# Redesigning a minibinder against an ArnR1-like winged helix-turn-helix protein

The target was an ArnR1-like winged helix-turn-helix domain-containing protein from Candidatus Nitrososphaera gargensis.

Target sequence: MQLMKIIEDSYLNGRGIMSVDELISALGSFDSFTLRRQILTLEGKGLVKKSERGYMLTEKGKQKLQDFLQKK

Starting binder: SSRLARRVRRFVRDAMRRLQRRGSPEDGEAFALLFIVFAERYAAARSRREQRRAFRRFLALLARVVPLMRDLTRDAAREL

Predicted complex (target, then binder):
Amino acid sequence: MQLMKIIEDSYLNGRGIMSVDELISALGSFDSFTLRRQILTLEGKGLVKKSERGYMLTEKGKQKLQDFLQKK
Amino acid sequence: SSRLARRVRRFVRDAMRRLQRRGSPEDGEAFALLFIVFAERYAAARSRREQRRAFRRFLALLARVVPLMRDLTRDAAREL
Repeated sequence: MQLMKIIEDSYLNGRGIMSVDELISALGSFDSFTLRRQILTLEGKGLVKKSERGYMLTEKGKQKLQDFLQKK
Repeated sequence: SSRLARRVRRFVRDAMRRLQRRGSPEDGEAFALLFIVFAERYAAARSRREQRRAFRRFLALLARVVPLMRDLTRDAAREL
């Protein structure tokens, strides 16, 4: 029982590790090409970067989002 | 697959259509940044409850940052 719980938790953790590309594809029939193109534009601006887990915000990207959240 | 995933998919589709019709470049940039934060948390979630929480947070922040989306985010949040 303890071993089976460890195996199940490991499976759930594996399912929780998903890239942005995988999430976009799993969301199905909407036009993921347009959203993917926007993300690539952000990468070109240095606002996001590709990592082992998919995309994440750079420090510049975090600052940009913070600026949006604190608009006067 | 899951009902939550279908709701997320529908919302993102509707939001992208709204952005294409009425959004500024700044609106699109804000949406994409928020979407990446959401996607990371959604993908890392260990339960359906955590997935719903991530999506609810995304809707709340999006309504604040992109007023154009306010009615879409309100409607999506009510379905959760």

Every structure here is a prediction, and every verdict on binding was computed from those structures rather than measured.

## A39->I, A43->E and V65->T

Our first mutant, A39->I, A43->E and V65->T, underperformed the starting design in silico. On the binder's second helix, A43 had touched target M18 and shared a backbone hydrogen bond with target I17. Glutamate still touched I17 but lost the other two interactions, which may explain the decline. I39 still met target V20, and T65, on the third helix, still met target F68 and L69. The start remained the reference, our name for the best design so far.

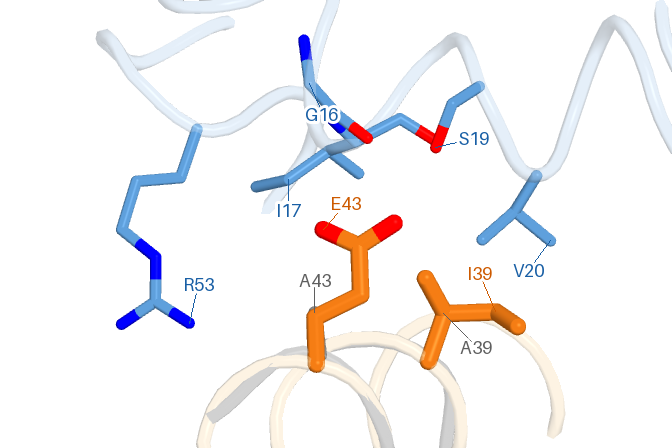
A43->E and A39->I near target I17, S19 and V20, with the old binder laid onto the new pose, old side chains gray, new ones orange and target residues blue. Throughout, dashed lines are the polar contacts of just the one model drawn; the text follows the consensus of the predictions, so the two can differ.

## E26->D, L33->E, L34->A and A44->K

With E26->D, L33->E, L34->A and A44->K, all on the second helix, the binder came out far behind in the prediction and could not be placed reliably. Binder L33 had nestled among target L42, L57, K64, L65 and F68, with binder L34 also against L65. Putting a charge into that largely greasy site while trimming its neighbor was plausibly costly, though four simultaneous replacements left the blame uncertain.

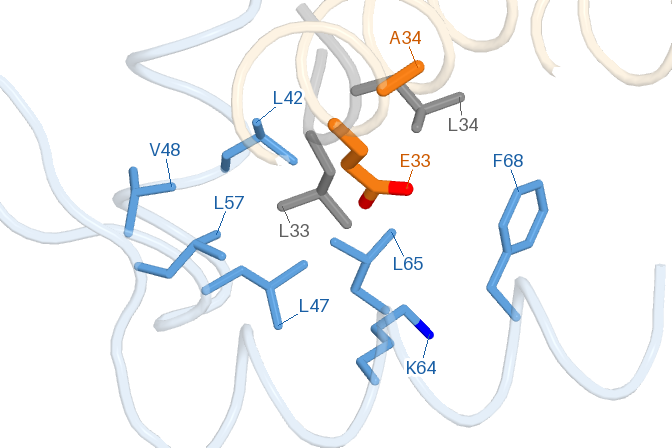
L33->E and L34->A, shown with target L42, L57, K64, L65 and F68.

## E40->Y and V65->S

The pair E40->Y and V65->S also underperformed badly in silico. In the reference, binder E40, on the second helix, had rested against target M56, and binder V65 against target F68 and L69. One replacement added a bulky ring and the other removed hydrophobic surface, but with no trustworthy arrangement for the complex, we could not see which mattered.

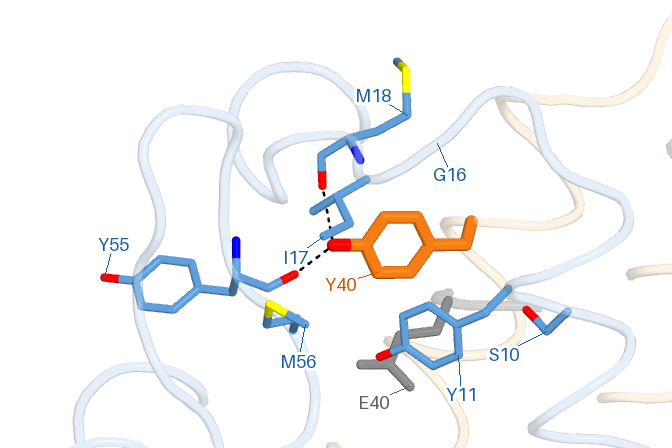
E40->Y, shown with target Y11, I17, M18, Y55 and M56.

## L34->E and V37->Q

Next came L34->E and V37->Q, and the prediction put this mutant far behind. Binder E34 still lay against target L65, while Q37 kept valine's contact with target L57 and reached L65 too. Binder L33, however, lost L57. The likely lesson was that touching is not enough: polar groups give up water to sit against leucines and get no hydrogen bonds in return.

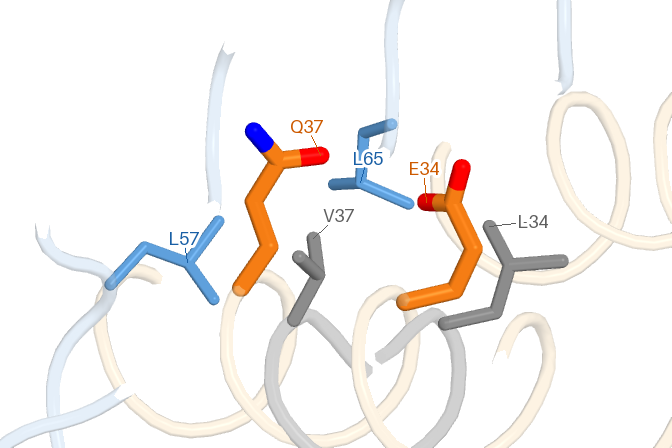
V37->Q and L34->E beside target L57 and L65.

## L33->I and F35->M

The conservative-looking L33->I and F35->M underperformed the reference by a wide margin in silico. Binder I33 kept all of leucine's partners. On the same helix, F35 had spanned target L23, I24, L27 and L35, whereas methionine held only L23. That suggested the broad ring filled a space a flexible chain could not, although isoleucine's branching may also have fitted poorly.

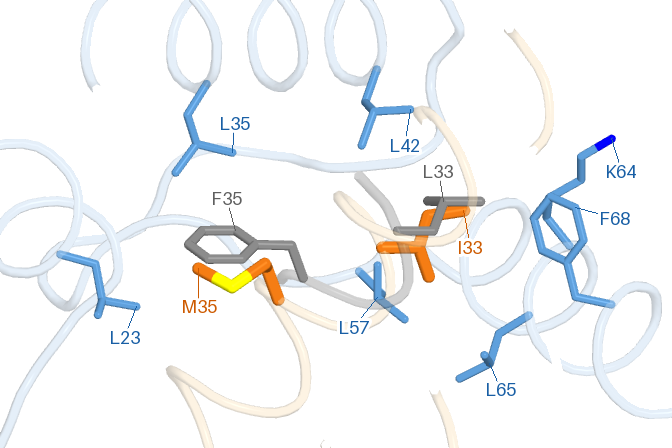
L33->I and F35->M with target L23, L35, L42, L57, L65 and F68.

## V12->L, A30->W and A44->Y

Three enlargements, V12->L, A30->W and A44->Y, came out far behind in the prediction. Each gained contacts: L12, on the first helix, reached target F30, Y44 reached target I17, and W30 spread from target F68 onto K64 and L65. But binder E29 lost its salt bridge to target K64 and its contacts with L47 and F68. The tryptophan may have crowded out its neighbor.

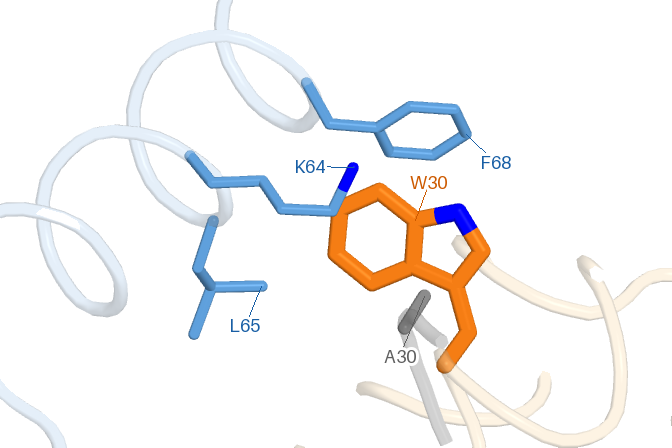
A30->W beside target K64, L65 and F68.

## R9->V and V65->S

The mutant carrying R9->V and V65->S outperformed the start in silico and became the reference. On the first helix, R9 had leaned on target L27; valine touched both A26 and L27, plausibly a better match for that nonpolar spot. Binder M16 gained a contact with target D31, and binder R17 a salt bridge to it. S65 kept target F68 but released L69, which binder L61 picked up. Serine was evidently tolerable here, casting suspicion on E40->Y in their earlier pairing.

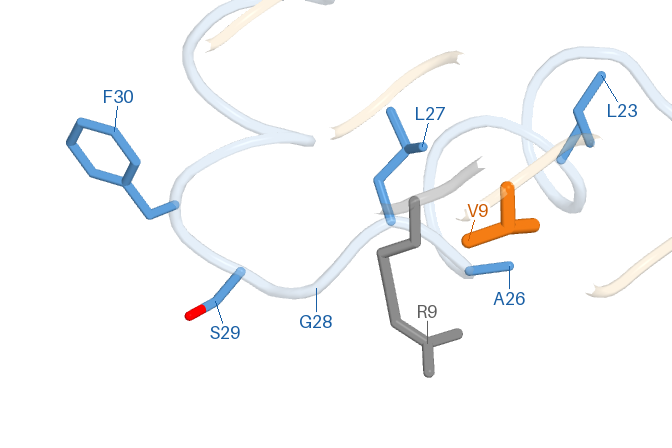
R9->V near target L23, A26, L27 and F30.

## E26->L, L34->F and E40->D

Against this new reference, E26->L, L34->F and E40->D came out behind in the prediction. Binder L26 kept the contact with target F68, and F34 extended from target L65 to F68 and L69. D40 traded its contact with target M56 for a salt bridge to target R53. Losing M56 or accommodating the ring may have outweighed these gains, but the contacts did not settle it.

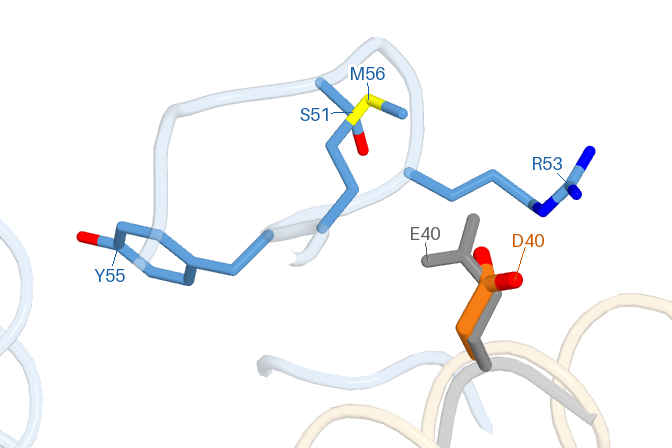
E40->D with target S51, R53, Y55 and M56.

## E26->M, A32->K, R64->P and S65->V

Combining E26->M, A32->K, R64->P and S65->V gave a mutant that underperformed heavily in silico. Binder R64 had lain against target L69 and hydrogen-bonded to its backbone. Proline did neither, and probably disturbed the third helix as well. K32 pressed against target Q38 and L42, while binder L33 lost L42. M26 still touched target F68, and V65 regained target L69, to no overall benefit.

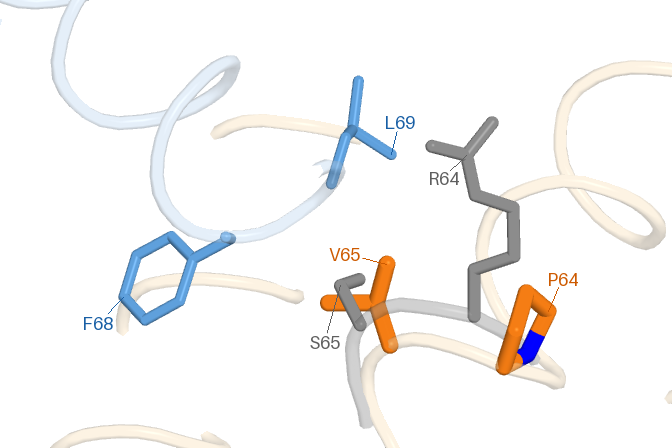
S65->V and R64->P beside target F68 and L69.

## I36->K, F38->W and E40->S

The prediction placed I36->K, F38->W and E40->S far behind, with no dependable binding arrangement. Binder I36, in the middle of the second helix, had been surrounded by target I39, V48, Y55, M56 and L57, so burying a lysine charge was the leading suspect. Binder F38 had only grazed target L23, and E40 had touched target M56; their share of the damage was unknown.

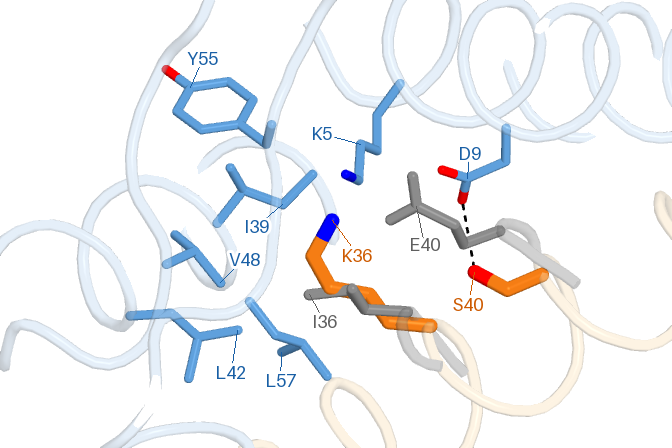
I36->K and E40->S, shown with target I39, L42, V48, Y55 and L57.

## A30->I, A43->D and A44->K

With A30->I, A43->D and A44->K, the mutant came out about level in the prediction, and the reference stayed. Binder D43 replaced alanine's glancing contacts with firmer ones to target S19 and R53, including a salt bridge to R53, while K44 found no lasting partner. I30 still touched target F68, but binder E29 and L33 lost target K64, and S65 lost F68. Gains and losses may have cancelled.

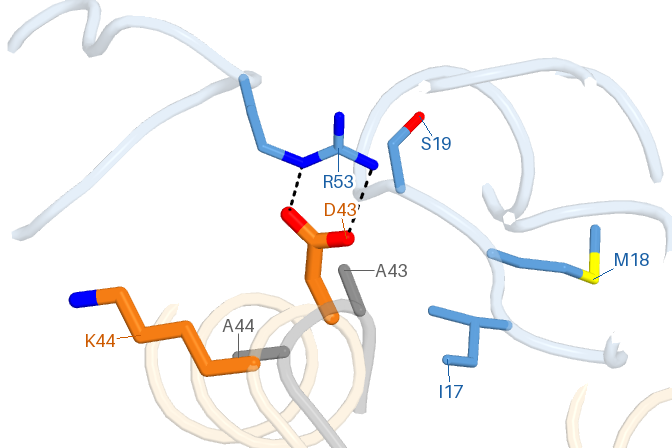
A43->D and A44->K near target I17, M18, S19 and R53.

## S1->N, V8->G, Q20->L and A43->F

The replacements S1->N, V8->G, Q20->L and A43->F underperformed sharply in silico. Binder F43 reached target M18 and L23, and L20 reached target T34, while N1 and G8 made no stable contact. The binder shifted, and its first helix lost the links from V9 to target A26 and from M16 and R17 to target D31. The new bulk may have displaced it, or glycine may have loosened that helix.

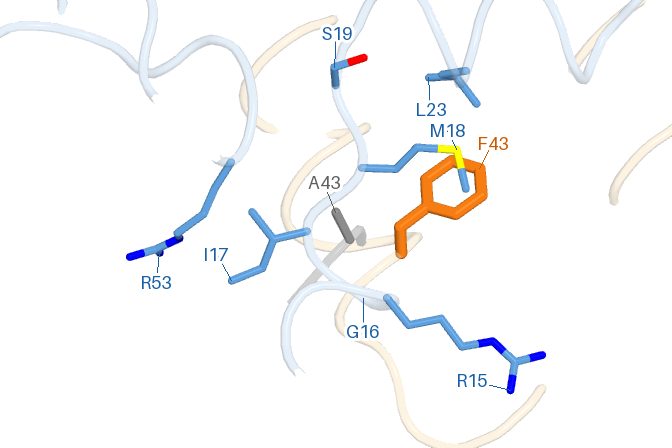
A43->F with target I17, M18, S19, L23 and R53.

## R6->L, G28->Q, I36->V and A44->S

R6->L, G28->Q, I36->V and A44->S together came out ahead in the prediction, and all four were carried forward. On the first helix, R6 had lacked a steady partner, whereas leucine met target M4. Binder S44 turned a faint contact with target R53 into a hydrogen bond. V36 kept all of isoleucine's partners despite being smaller. Q28, like glycine, only brushed target Q38, but may have steadied the second helix. No single replacement could claim the gain.

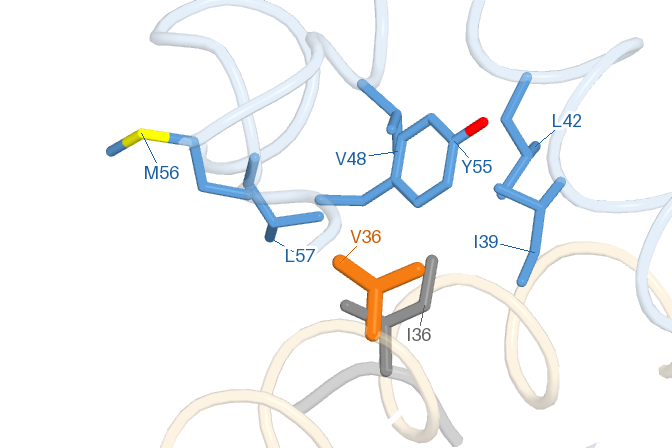
I36->V among target I39, L42, V48, Y55, M56 and L57.

## R13->K, E26->L and A32->T

Built on that design, R13->K, E26->L and A32->T outperformed it in silico and became the reference. Binder K13 preserved arginine's salt bridge to target D31, its contact with target L27 and its hydrogen bond to that residue's backbone. L26 settled against target F68, which glutamate had by then only skimmed. T32 added target Q38 and I39 to alanine's contact with L42.

This closer fit plausibly outweighed the loss of binder R17's salt bridge to target D31, F35's contact with target I39 and V36's with target V48. E26->L had appeared in a losing mutant earlier, a reminder that a verdict belongs to the whole combination.

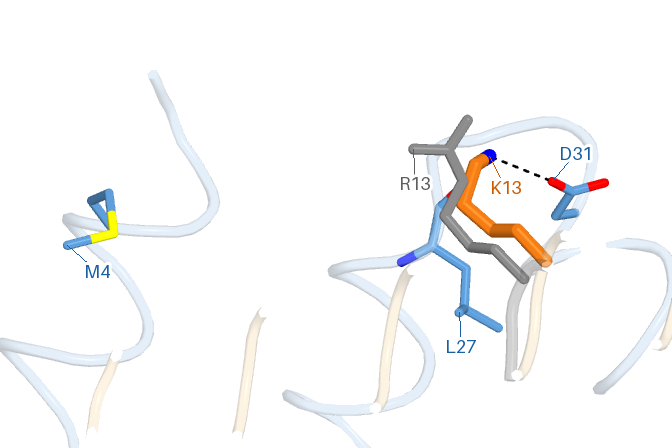
R13->K with target M4, L27 and D31.

## L26->Y, V36->W and A39->N

L26->Y, V36->W and A39->N fell far behind in the prediction, leaving the binder's position unresolved. Binder V36 had fitted against target I39, Y55, M56 and L57, and tryptophan was probably too large for a site that had accepted valine and isoleucine. Tyrosine also added bulk where L26 had met target F68, and asparagine brought polarity where A39 had met target V20.

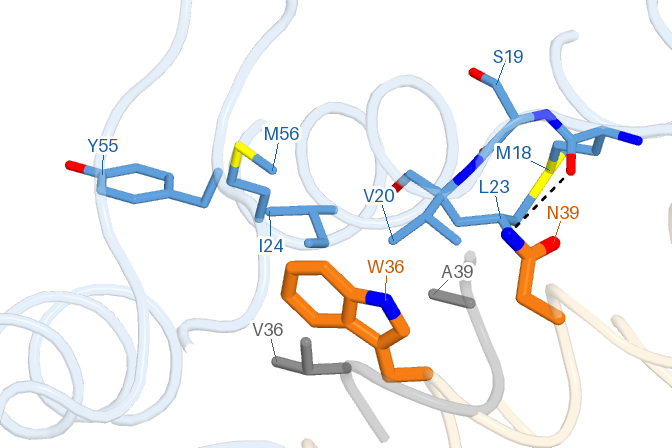
V36->W and A39->N, shown with target V20, L23, I24, Y55 and M56.

## Q28->L and L34->Y

The double mutant Q28->L and L34->Y underperformed in silico. Binder L28 made fuller contact with target Q38, and Y34 stayed on target L65. On the third helix, though, binder L61 lost target L69 and S65 lost target F68. A ring at position 34 may have unsettled that corner, and phenylalanine there had also belonged to a losing mutant.

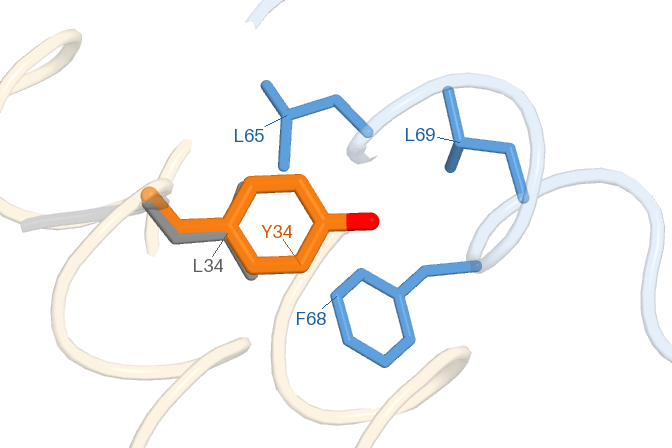
L34->Y beside target L65, F68 and L69.

## V9->I, A39->R, E40->D and A43->E

For V9->I, A39->R, E40->D and A43->E, the prediction was far behind the reference. Binder I9 gave up target A26 but added L3, I7 and L23. R39 formed a salt bridge with target D21, and D40 with target R53. E43 moved from target S19 to V20, hydrogen-bonding to its backbone but approaching the like charge of D21. Binder K13 lost its hydrogen bond to target L27, and F35 lost target L23. Repulsion and these disturbed anchors may have outweighed the new salt bridges.

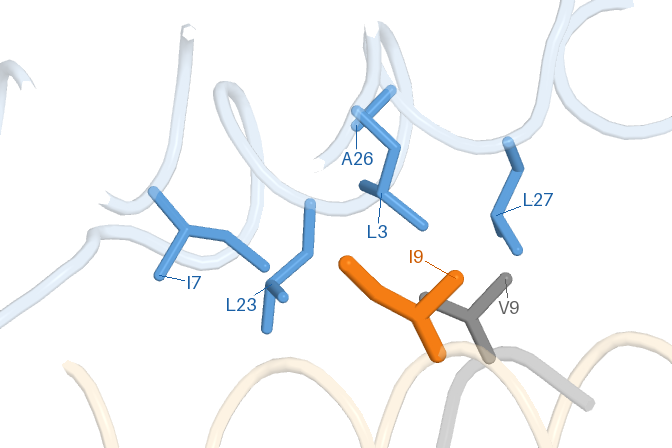
V9->I among target L3, I7, L23, A26 and L27.

## L33->F, L34->K and F35->M

L33->F, L34->K and F35->M underperformed severely in silico. Binder F33 exchanged target F68 for G61, and K34 left target L65 for F68. M35 again held only target L23, giving up I24 and L35. On the first helix, binder V9 lost target A26 and L27, and K13 lost its hydrogen bond to L27. Reshaping the center of the interface seemed to have loosened the neighboring helix too.

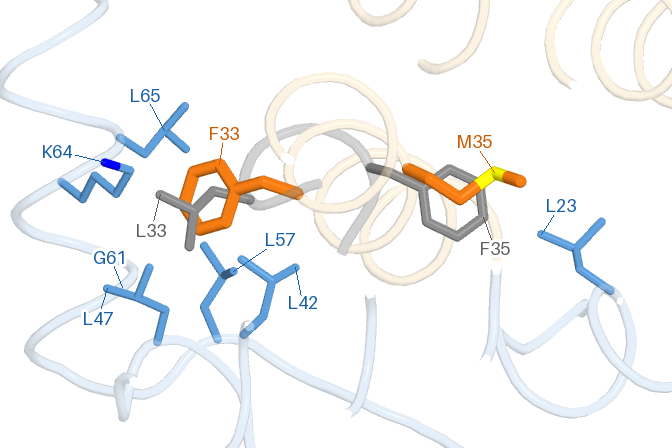
L33->F and F35->M with target L23, L42, L57, G61, K64 and L65.

## The resulting design

The best design carried R6->L, R9->V, R13->K, E26->L, G28->Q, A32->T, I36->V, A44->S and V65->S. It came out far ahead of the start in the prediction, with a confidently modelled interface.

Final binder: SSRLALRVVRFVKDAMRRLQRRGSPLDQEAFTLLFVVFAERYASARSRREQRRAFRRFLALLARSVPLMRDLTRDAAREL

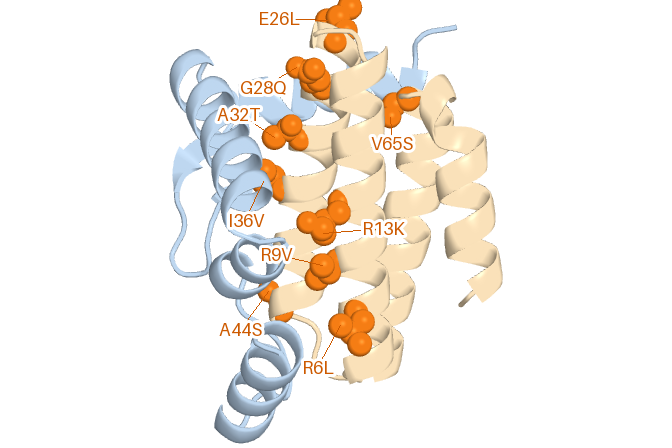
The whole final complex, with the target pale blue, the binder pale orange and side chains that differ from the start as orange spheres.

## What this target wanted

The predictions favored a closely fitted hydrophobic face on the binder's second helix. It had leucines at 33 and 34 against the target's L42, L57, L65 and F68 patch, phenylalanine at 35 against target L23, I24 and L35, and compact branched side chains at 36 and 37 near target L57. Leucine at 26, threonine at 32 and alanine at 30 and 39 completed that face.

Around it, they favored nonpolar residues at binder positions 6, 9 and 16, a positive side chain at 13 for target D31, and glutamate at 29 for target K45 and K64. Serine at 44 supplied a hydrogen bond to target R53, while binder L61 and R64 held target L69.

They disfavored mutants with charged or polar groups at binder positions 33, 34, 36 or 37, methionine at 35, proline at 64, or large rings at 30, 34, 36, 40 or 43, although each was tested alongside other replacements. Extra contacts and salt bridges were no guarantee of better predicted binding. The designs that came out ahead kept the hydrophobic center nearly unchanged and refined its edges.